# Designing a minibinder against UPF0102 protein DFQ01_103282

The target was the Paenibacillus UPF0102 protein DFQ01_103282, or possibly one domain of it.

Target sequence: MIRPKRSRIETGRLGEEAAAAYLATAGYRILSRNWRCKAGEMDIAAEHNGTLVIVEVRTRTLGSSSAFGMAVESIDARKAYKVRLVAEAYIQSNKLYNMPVRCDAITVTLAQDGTAADITQLQGVF

Starting minibinder: MRLSREVIDLSAMDEDELIEEARKRRRRVRRAKASPRSTRAQIEQLEGNVNIIRFRLRAVQRAARQ

The predicted pose of the binder on its target:
């Protein structure tokens, strides 16, 4: 019997926690996490130097042999459109009409113990 | 645990800069694949970053055509 692996949901939660902590340390102010609307869900909304930053977080674990969940295969025109659609809903719901907007991807690699081993922020992807 | 951190500011890059960044990152992937010290997860991370940069490049190229 092999040891149980961390669930997809738990891995995602830990990755989002790591990304939010990273952003806070980098001077971002976290506005919302896991915000939902009819168009979908957004992982993190933050403010940095007057810019609204919408962040999609992609997480995987060191030692995973699965090719599933590679950020690149889930980032395409349909995903980008959805991210922008959710960002627009967020702006309207929170009355953030005059802020510049940037949409980022953060990729997180977790160690087996759930701590972050690698964080890469790709700014302005979407 | 020692955290590796990197920031890539794609929003500041024009088409030529994105092309060069993608080429630079592809070279990192090739070197990682050739190294016995690289794990599969590390290689997949590097590959993912290349593909995100290429997605941004294609978006900039489409906008320039319109």
């Amino acid at each position: 019997m092999i040891r149980p692996k961390r669930s997809r949901i738990e891995t995602g939660r830990l990755g989002e926690e790591a990304a939010a902590a990273y952003l806070a340390t980098a001077g971002y102010r976290i506005l919302s996490r896991n915000w939902r609307c009819k168009a979908g869900e957004m992982d993190i909304a933050a403010e940095h130097n007057g810019t609204l930053v919408i962040v999609e977080v992609r997480t995987r674990t060191l030692g995973s042999s699965s090719a599933f969940g590679m950020a690149v295969e889930s980032i395409d025109a349909r995903k980008a459109y959805k991210v922008r659609l959710v960002a627009e809903a967020y702006i309207q719901s929170n009355k953030l009409y005059n802020m510049p907007v940037r949409c980022d991807a953060i990729t997180v690699t977790l160690a087996q113990d759930g701590t972050a081993a690698d964080i890469t922020q790709l700014q302005g992807v979407f | 645990m020692r955290l590796s951190r990197e920031v890539i500011d794609l929003s500041a890059m024009d088409e030529d800069e994105l092309i060069e960044e993608a080429r630079k990152r592809r070279r990192r992937v090739r070197r990682a694949k050739a190294s016995p010290r690289s794990t599969r997860a590390q290689i997949e991370q590097l590959e993912g970053n290349v593909n995100i940069i290429r997605f941004r490049l294609r978006a900039v190229q489409r906008a320039a055509r319109q």

Nothing here was measured: every structure and every effect on binding came from a computational prediction.

## The binder's strand and other surface positions

The first design carried p.Asp9Leu, at a position in the binder's strand that rested against target Gln123. Predicted affinity fell sharply, and the starting design remained the current lead. The variant could not be placed reliably on the target, so its contacts offered no explanation. Leucine may have been a poor match for the polar glutamine.

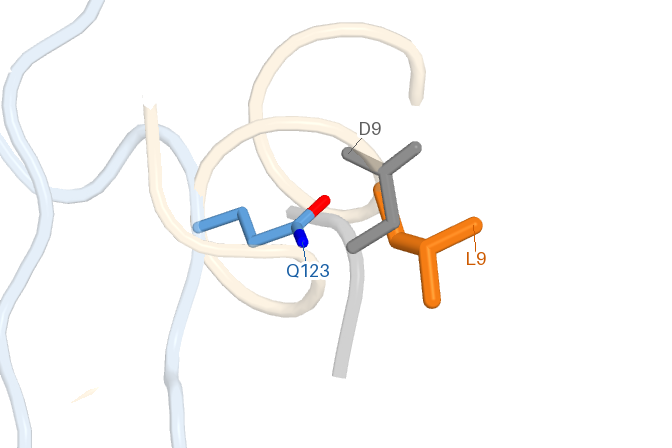
The p.Asp9Leu variant is laid onto the earlier pose near target Gln123, with the old side chain gray, the new one orange and the target blue. Dashes in these pictures mark polar contacts in a single prediction; the description keeps to bonds found in a majority of the models.

Next door, p.Ile8Phe replaced a residue that touched target Leu122 and formed backbone hydrogen bonds with target Gln121 and Gln123. The substitution was predicted to destabilize the complex. Phenylalanine kept those interactions and also reached target Thr120, while binder Asp9 lost touch with Gln123. The compact, β-branched isoleucine may have fitted better than a bulky ring, despite the ring's extra reach.

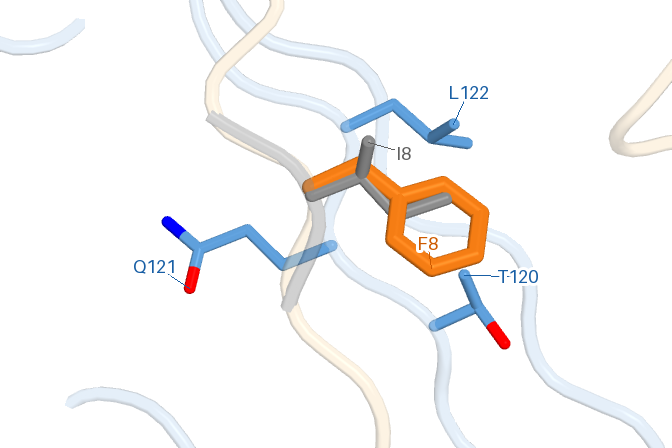
The p.Ile8Phe substitution is shown with target Thr120, Gln121 and Leu122.

In the binder's second helix, p.Glu47Trp altered a residue with no persistent target contact. Predicted affinity was essentially unchanged. Tryptophan found no lasting partner either, which probably explained its lack of effect. Binder Asp9 again let go of target Gln123, suggesting that this contact alone mattered little.

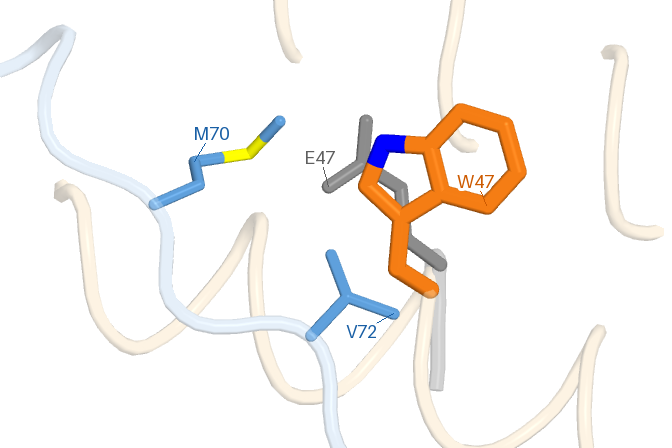
Target Met70 and Val72 are drawn near p.Glu47Trp.

The loop after the binder's strand received p.Ser11Asp, where serine made a backbone hydrogen bond with target Gln123. Predicted affinity stayed about level, and the substitution was not kept. Aspartate preserved the bond and touched target Gly124, while contacts from binder Asp9 to target Gln123 and binder Phe55 to target Val125 lapsed. A bond made by the backbone could evidently survive a modest change of side chain.

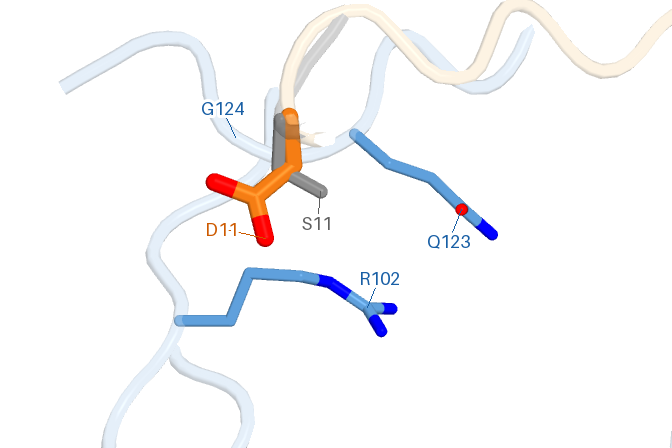
The p.Ser11Asp substitution appears beside target Arg102, Gln123 and Gly124.

Back in the strand, p.Glu6Pro replaced a residue whose backbone was hydrogen bonded to target Ile119 and Gln121. Predicted affinity was lower, and no dependable binding pose emerged. Proline has no amide hydrogen to donate and restricts backbone geometry, so it probably disturbed the pairing between the binder's strand and the target's.

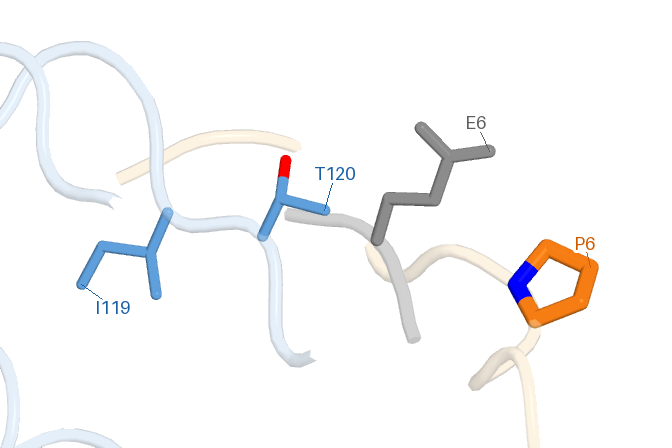
The p.Glu6Pro variant is overlaid on the earlier pose beside target Ile119 and Thr120.

The following design, p.Arg5Thr, changed a strand residue that lay against Tyr22 in a target helix. Predicted affinity rose, and this design became the current lead. Threonine still touched Tyr22, and binder Ser4 stopped packing against target Asp118, so the contacts did not explain the gain. One possibility was that threonine, which favors β-strands, steadied the backbone in its pairing conformation.

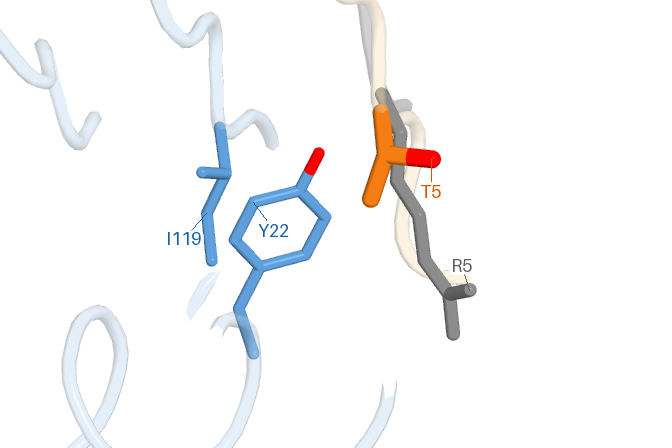
Target Tyr22 and Ile119 are shown with p.Arg5Thr.

## The second helix and the loop after the strand

With Thr5 in place, p.Phe55His altered a residue of the binder's second helix that covered target Ile75, Asp76, Ala77 and Ala80. Predicted affinity fell below that of the current lead. Histidine retained only Ile75, and binder Gln45 exchanged a hydrogen bond with target Thr107 for one with the backbone of target Val108. The smaller, more polar ring was probably less able to cover this largely nonpolar patch.

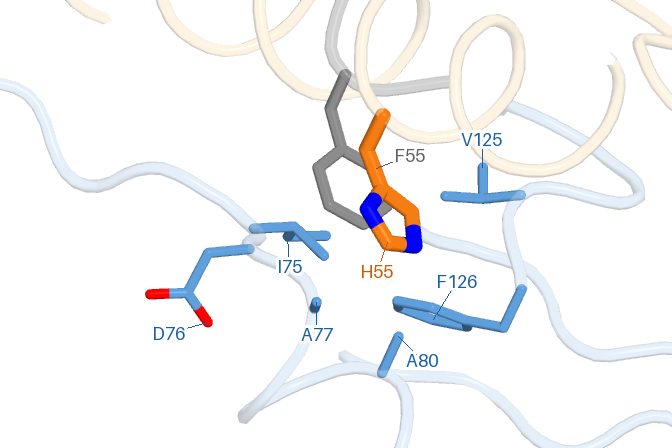
The p.Phe55His substitution is shown among target Ile75, Asp76, Ala77, Ala80 and Val125.

In the same helix, p.Glu44Gln removed the charge from a residue touching target Arg60. There was little change in predicted affinity, so the current lead stood. Glutamine made the same contact, which suggested that pairing opposite charges contributed little here.

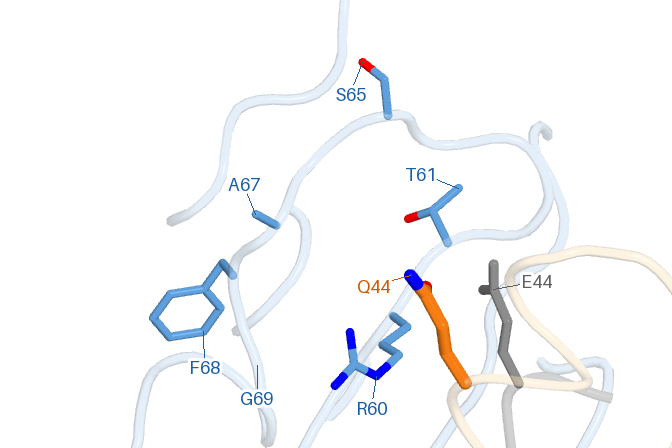
The p.Glu44Gln substitution appears with target Arg60, Thr61, Ser65 and Phe68.

Another design at binder position 11, p.Ser11Tyr, replaced the loop serine bonded through its backbone to target Gln123. It was predicted to destabilize the complex. Like aspartate, tyrosine kept that bond and touched target Gly124, but this time binder Ile52 lost contact with target Ile75. Since the smaller aspartate had been tolerated, the ring's bulk may have disturbed the fit of the helix.

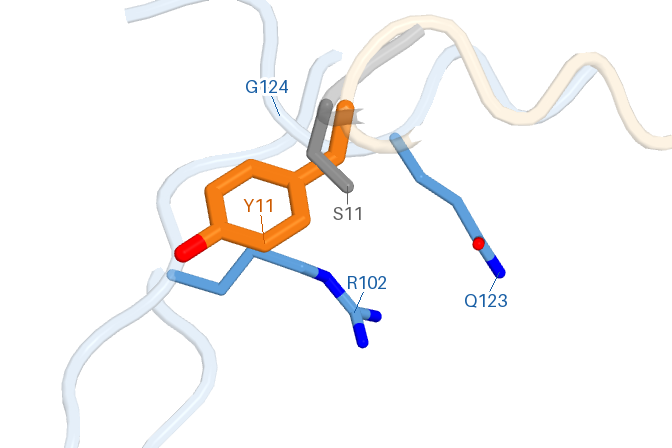
Target Arg102, Gln123 and Gly124 are drawn around p.Ser11Tyr.

Next, p.Glu47Pro changed a helix residue that, in the current lead, leaned on target Phe68. Predicted affinity held roughly steady, and the substitution was left behind. Proline kept the contact. Binder Glu44 gained a contact with target Leu62 and a hydrogen bond to the backbone of target Gly63, while binder Gln45 lost a hydrogen bond to target Thr107. Proline usually strains a helix, but these shifts may have offset one another, and neither replacement at position 47 suggested much reliance on its side chain.

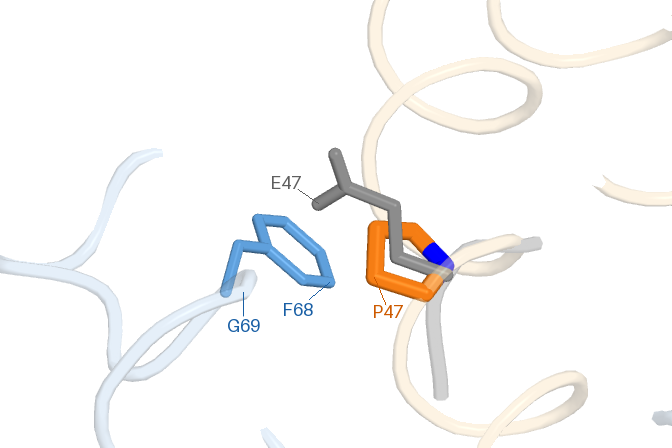
The p.Glu47Pro substitution is shown beside target Phe68 and Gly69.

The substitution p.Gln45His lay where the binder's helix faced the target's strands. Glutamine touched target Thr107 and Asp118 and hydrogen bonded to Thr107, including its backbone, and to Thr109. Predicted affinity rose substantially, making the design with Thr5 and His45 the current lead. Histidine lay against target Thr107, Val108, Thr109 and Asp118, with hydrogen bonds to Thr109 and Thr120. Its flat, rigid ring probably filled the site more fully while still offering polar partners to the threonine hydroxyls.

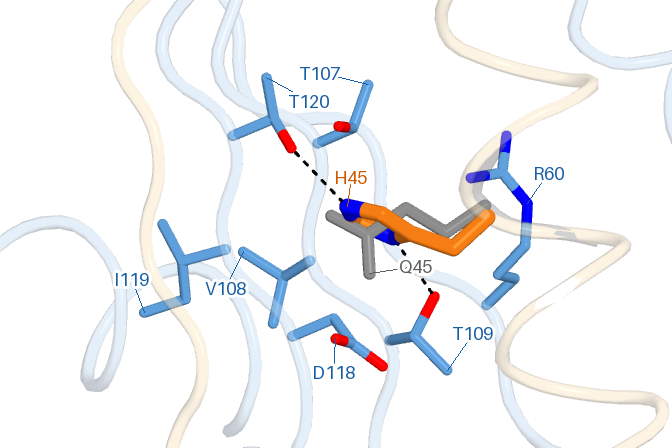
The p.Gln45His substitution is drawn with target Thr107, Val108, Thr109, Asp118 and Thr120.

About a helical turn away, p.Gln42Asn shortened a binder residue that only grazed target Asp118. Predicted affinity was lower than for the current lead. Asparagine brushed target Leu62 and Asp118, contacts too faint to explain the drop. Its weaker preference for helices may have played a part.

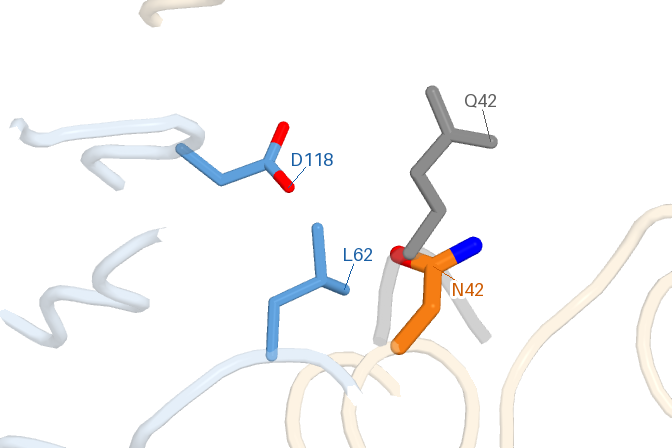
Target Leu62 and Asp118 are shown with p.Gln42Asn.

## The surface around target Leu122 and Val125

Just past the binder's strand, p.Leu10Asn replaced a loop residue that nestled against target Leu122 and made a backbone hydrogen bond with target Gln123. Predicted affinity fell steeply. Asparagine kept the bond but touched target Val125 instead of Leu122, and binder Phe55 lost its own contact with Val125. A polar amide probably could not replace leucine in this hydrophobic cluster.

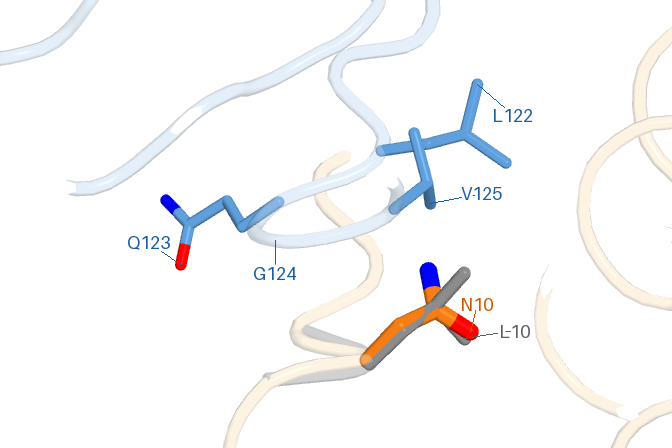
The p.Leu10Asn substitution appears with target Leu122, Gln123, Gly124 and Val125.

On the helix, p.Phe55Arg replaced the ring that, in the current lead, spanned target Ile75, Asp76, Ala77, Ala80 and Val125. The substitution was predicted to destabilize the complex severely. Arginine touched Ile75 and Asp76, hydrogen bonded to the Ile75 backbone and formed a salt bridge with Asp76. However, it left both alanines and Val125, and binder His45 lost its packing against target Val108 and Thr109. As with histidine at position 55, lost nonpolar coverage was the likely cost, and the new polar bonds apparently did not repay it.

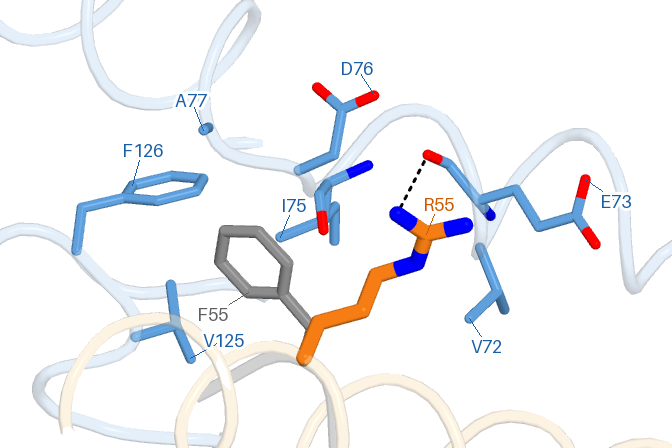
The p.Phe55Arg substitution is shown near target Ile75, Asp76, Ala77 and Val125.

With p.Leu10Arg, a long, charged side chain replaced the binder leucine that met target Leu122 and bonded to the Gln123 backbone. Predicted affinity was far lower, and the binder's position on the target became uncertain. No new contacts could be trusted, but burying a charge beside Leu122 would probably have been costly.

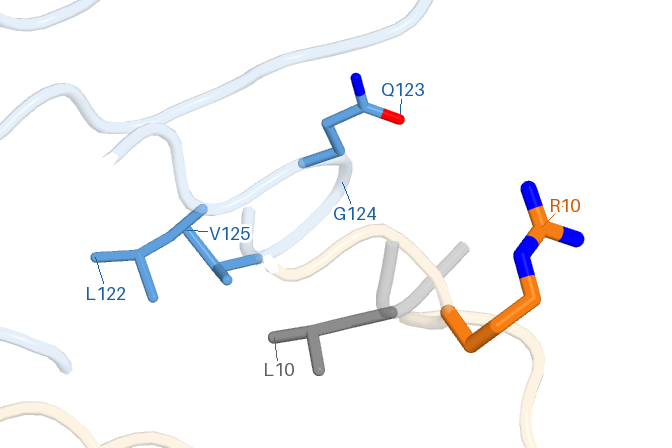
The p.Leu10Arg substitution is drawn with target Leu122, Gln123, Gly124 and Val125.

The design carrying p.Leu10His put a polar ring in place of the same leucine, beside target Leu122 and Gln123. A large fall in predicted affinity followed, again without a reliable pose, and the current lead was retained. All three replacements were more polar than leucine, so a need for hydrophobic packing was the simplest reading, although no other nonpolar residue was tried.

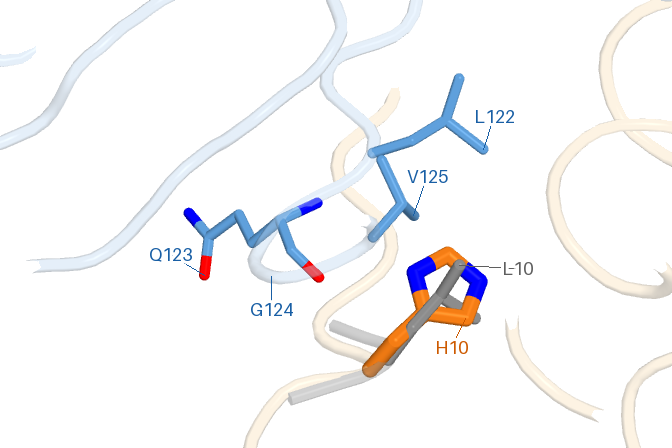
Target Leu122, Gln123, Gly124 and Val125 are shown around p.Leu10His.

## The strand beside target Asp118

At the start of the binder's strand, p.Ser4Arg changed a residue that formed backbone hydrogen bonds with target Ala117 and Ile119. The substitution was predicted to stabilize the complex, and this design became the current lead. Arginine kept those bonds, lay along target Asp118 and formed a salt bridge with it. The charge pair probably helped because, unlike arginine at position 55, it displaced no hydrophobic packing.

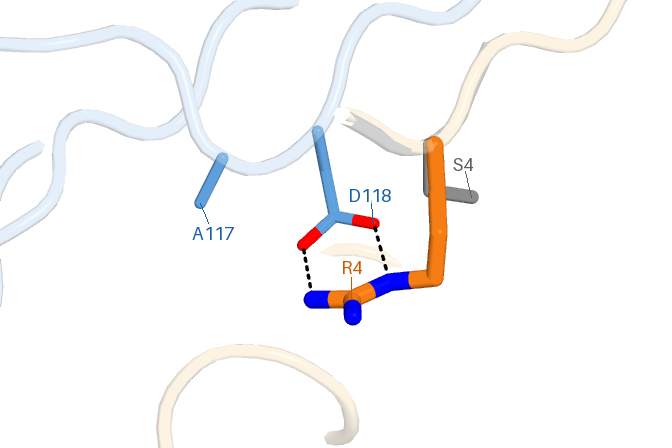
The p.Ser4Arg substitution appears beside target Ala117 and Asp118.

## The whole interface

The best design overall was p.Ser4Arg/p.Arg5Thr/p.Gln45His. Its predicted affinity was far higher than that of the starting design, and its interface was modelled with confidence.

Final minibinder: MRLRTEVIDLSAMDEDELIEEARKRRRRVRRAKASPRSTRAQIEHLEGNVNIIRFRLRAVQRAARQ

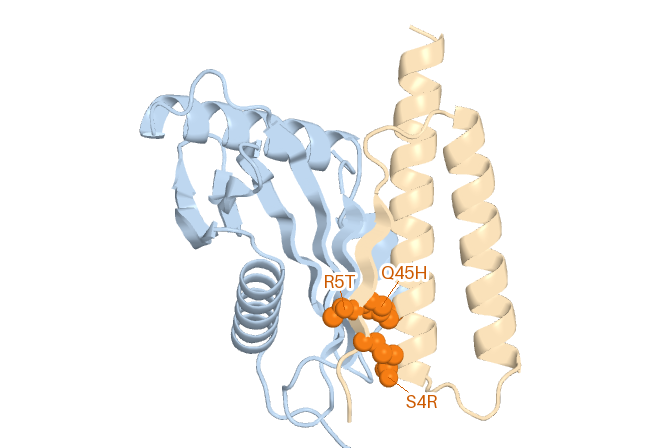
The whole final complex is shown with the target pale blue, the binder pale orange and the side chains that differ from the start as orange spheres.

The predictions favored a binder that paired its backbone with the target strand from Ala117 to Gln123, through binder positions 4, 6, 8, 10 and 11. Along that strand, they preferred arginine at 4 to meet target Asp118, threonine at 5 beside target Tyr22, and isoleucine over phenylalanine at 8. Proline at 6, leucine at 9 and tyrosine at 11 were all disfavored.

On the helix, the predictions strongly favored histidine at binder position 45, combining ring packing with hydrogen bonds to target Thr109 and Thr120. Positions 44 and 47 tolerated the changes tried, while glutamine was preferred to asparagine at 42.

The nonpolar surface was best served by binder Leu10 against target Leu122 and binder Phe55 over target Ile75, Ala80 and Val125, with the untested binder Ile52 also packed against this patch. Every polar or charged replacement at 10 or 55 lowered predicted affinity, even one that gained a salt bridge. The predictions therefore favored keeping these side chains hydrophobic and adding polar bonds only where packing and strand pairing stayed intact.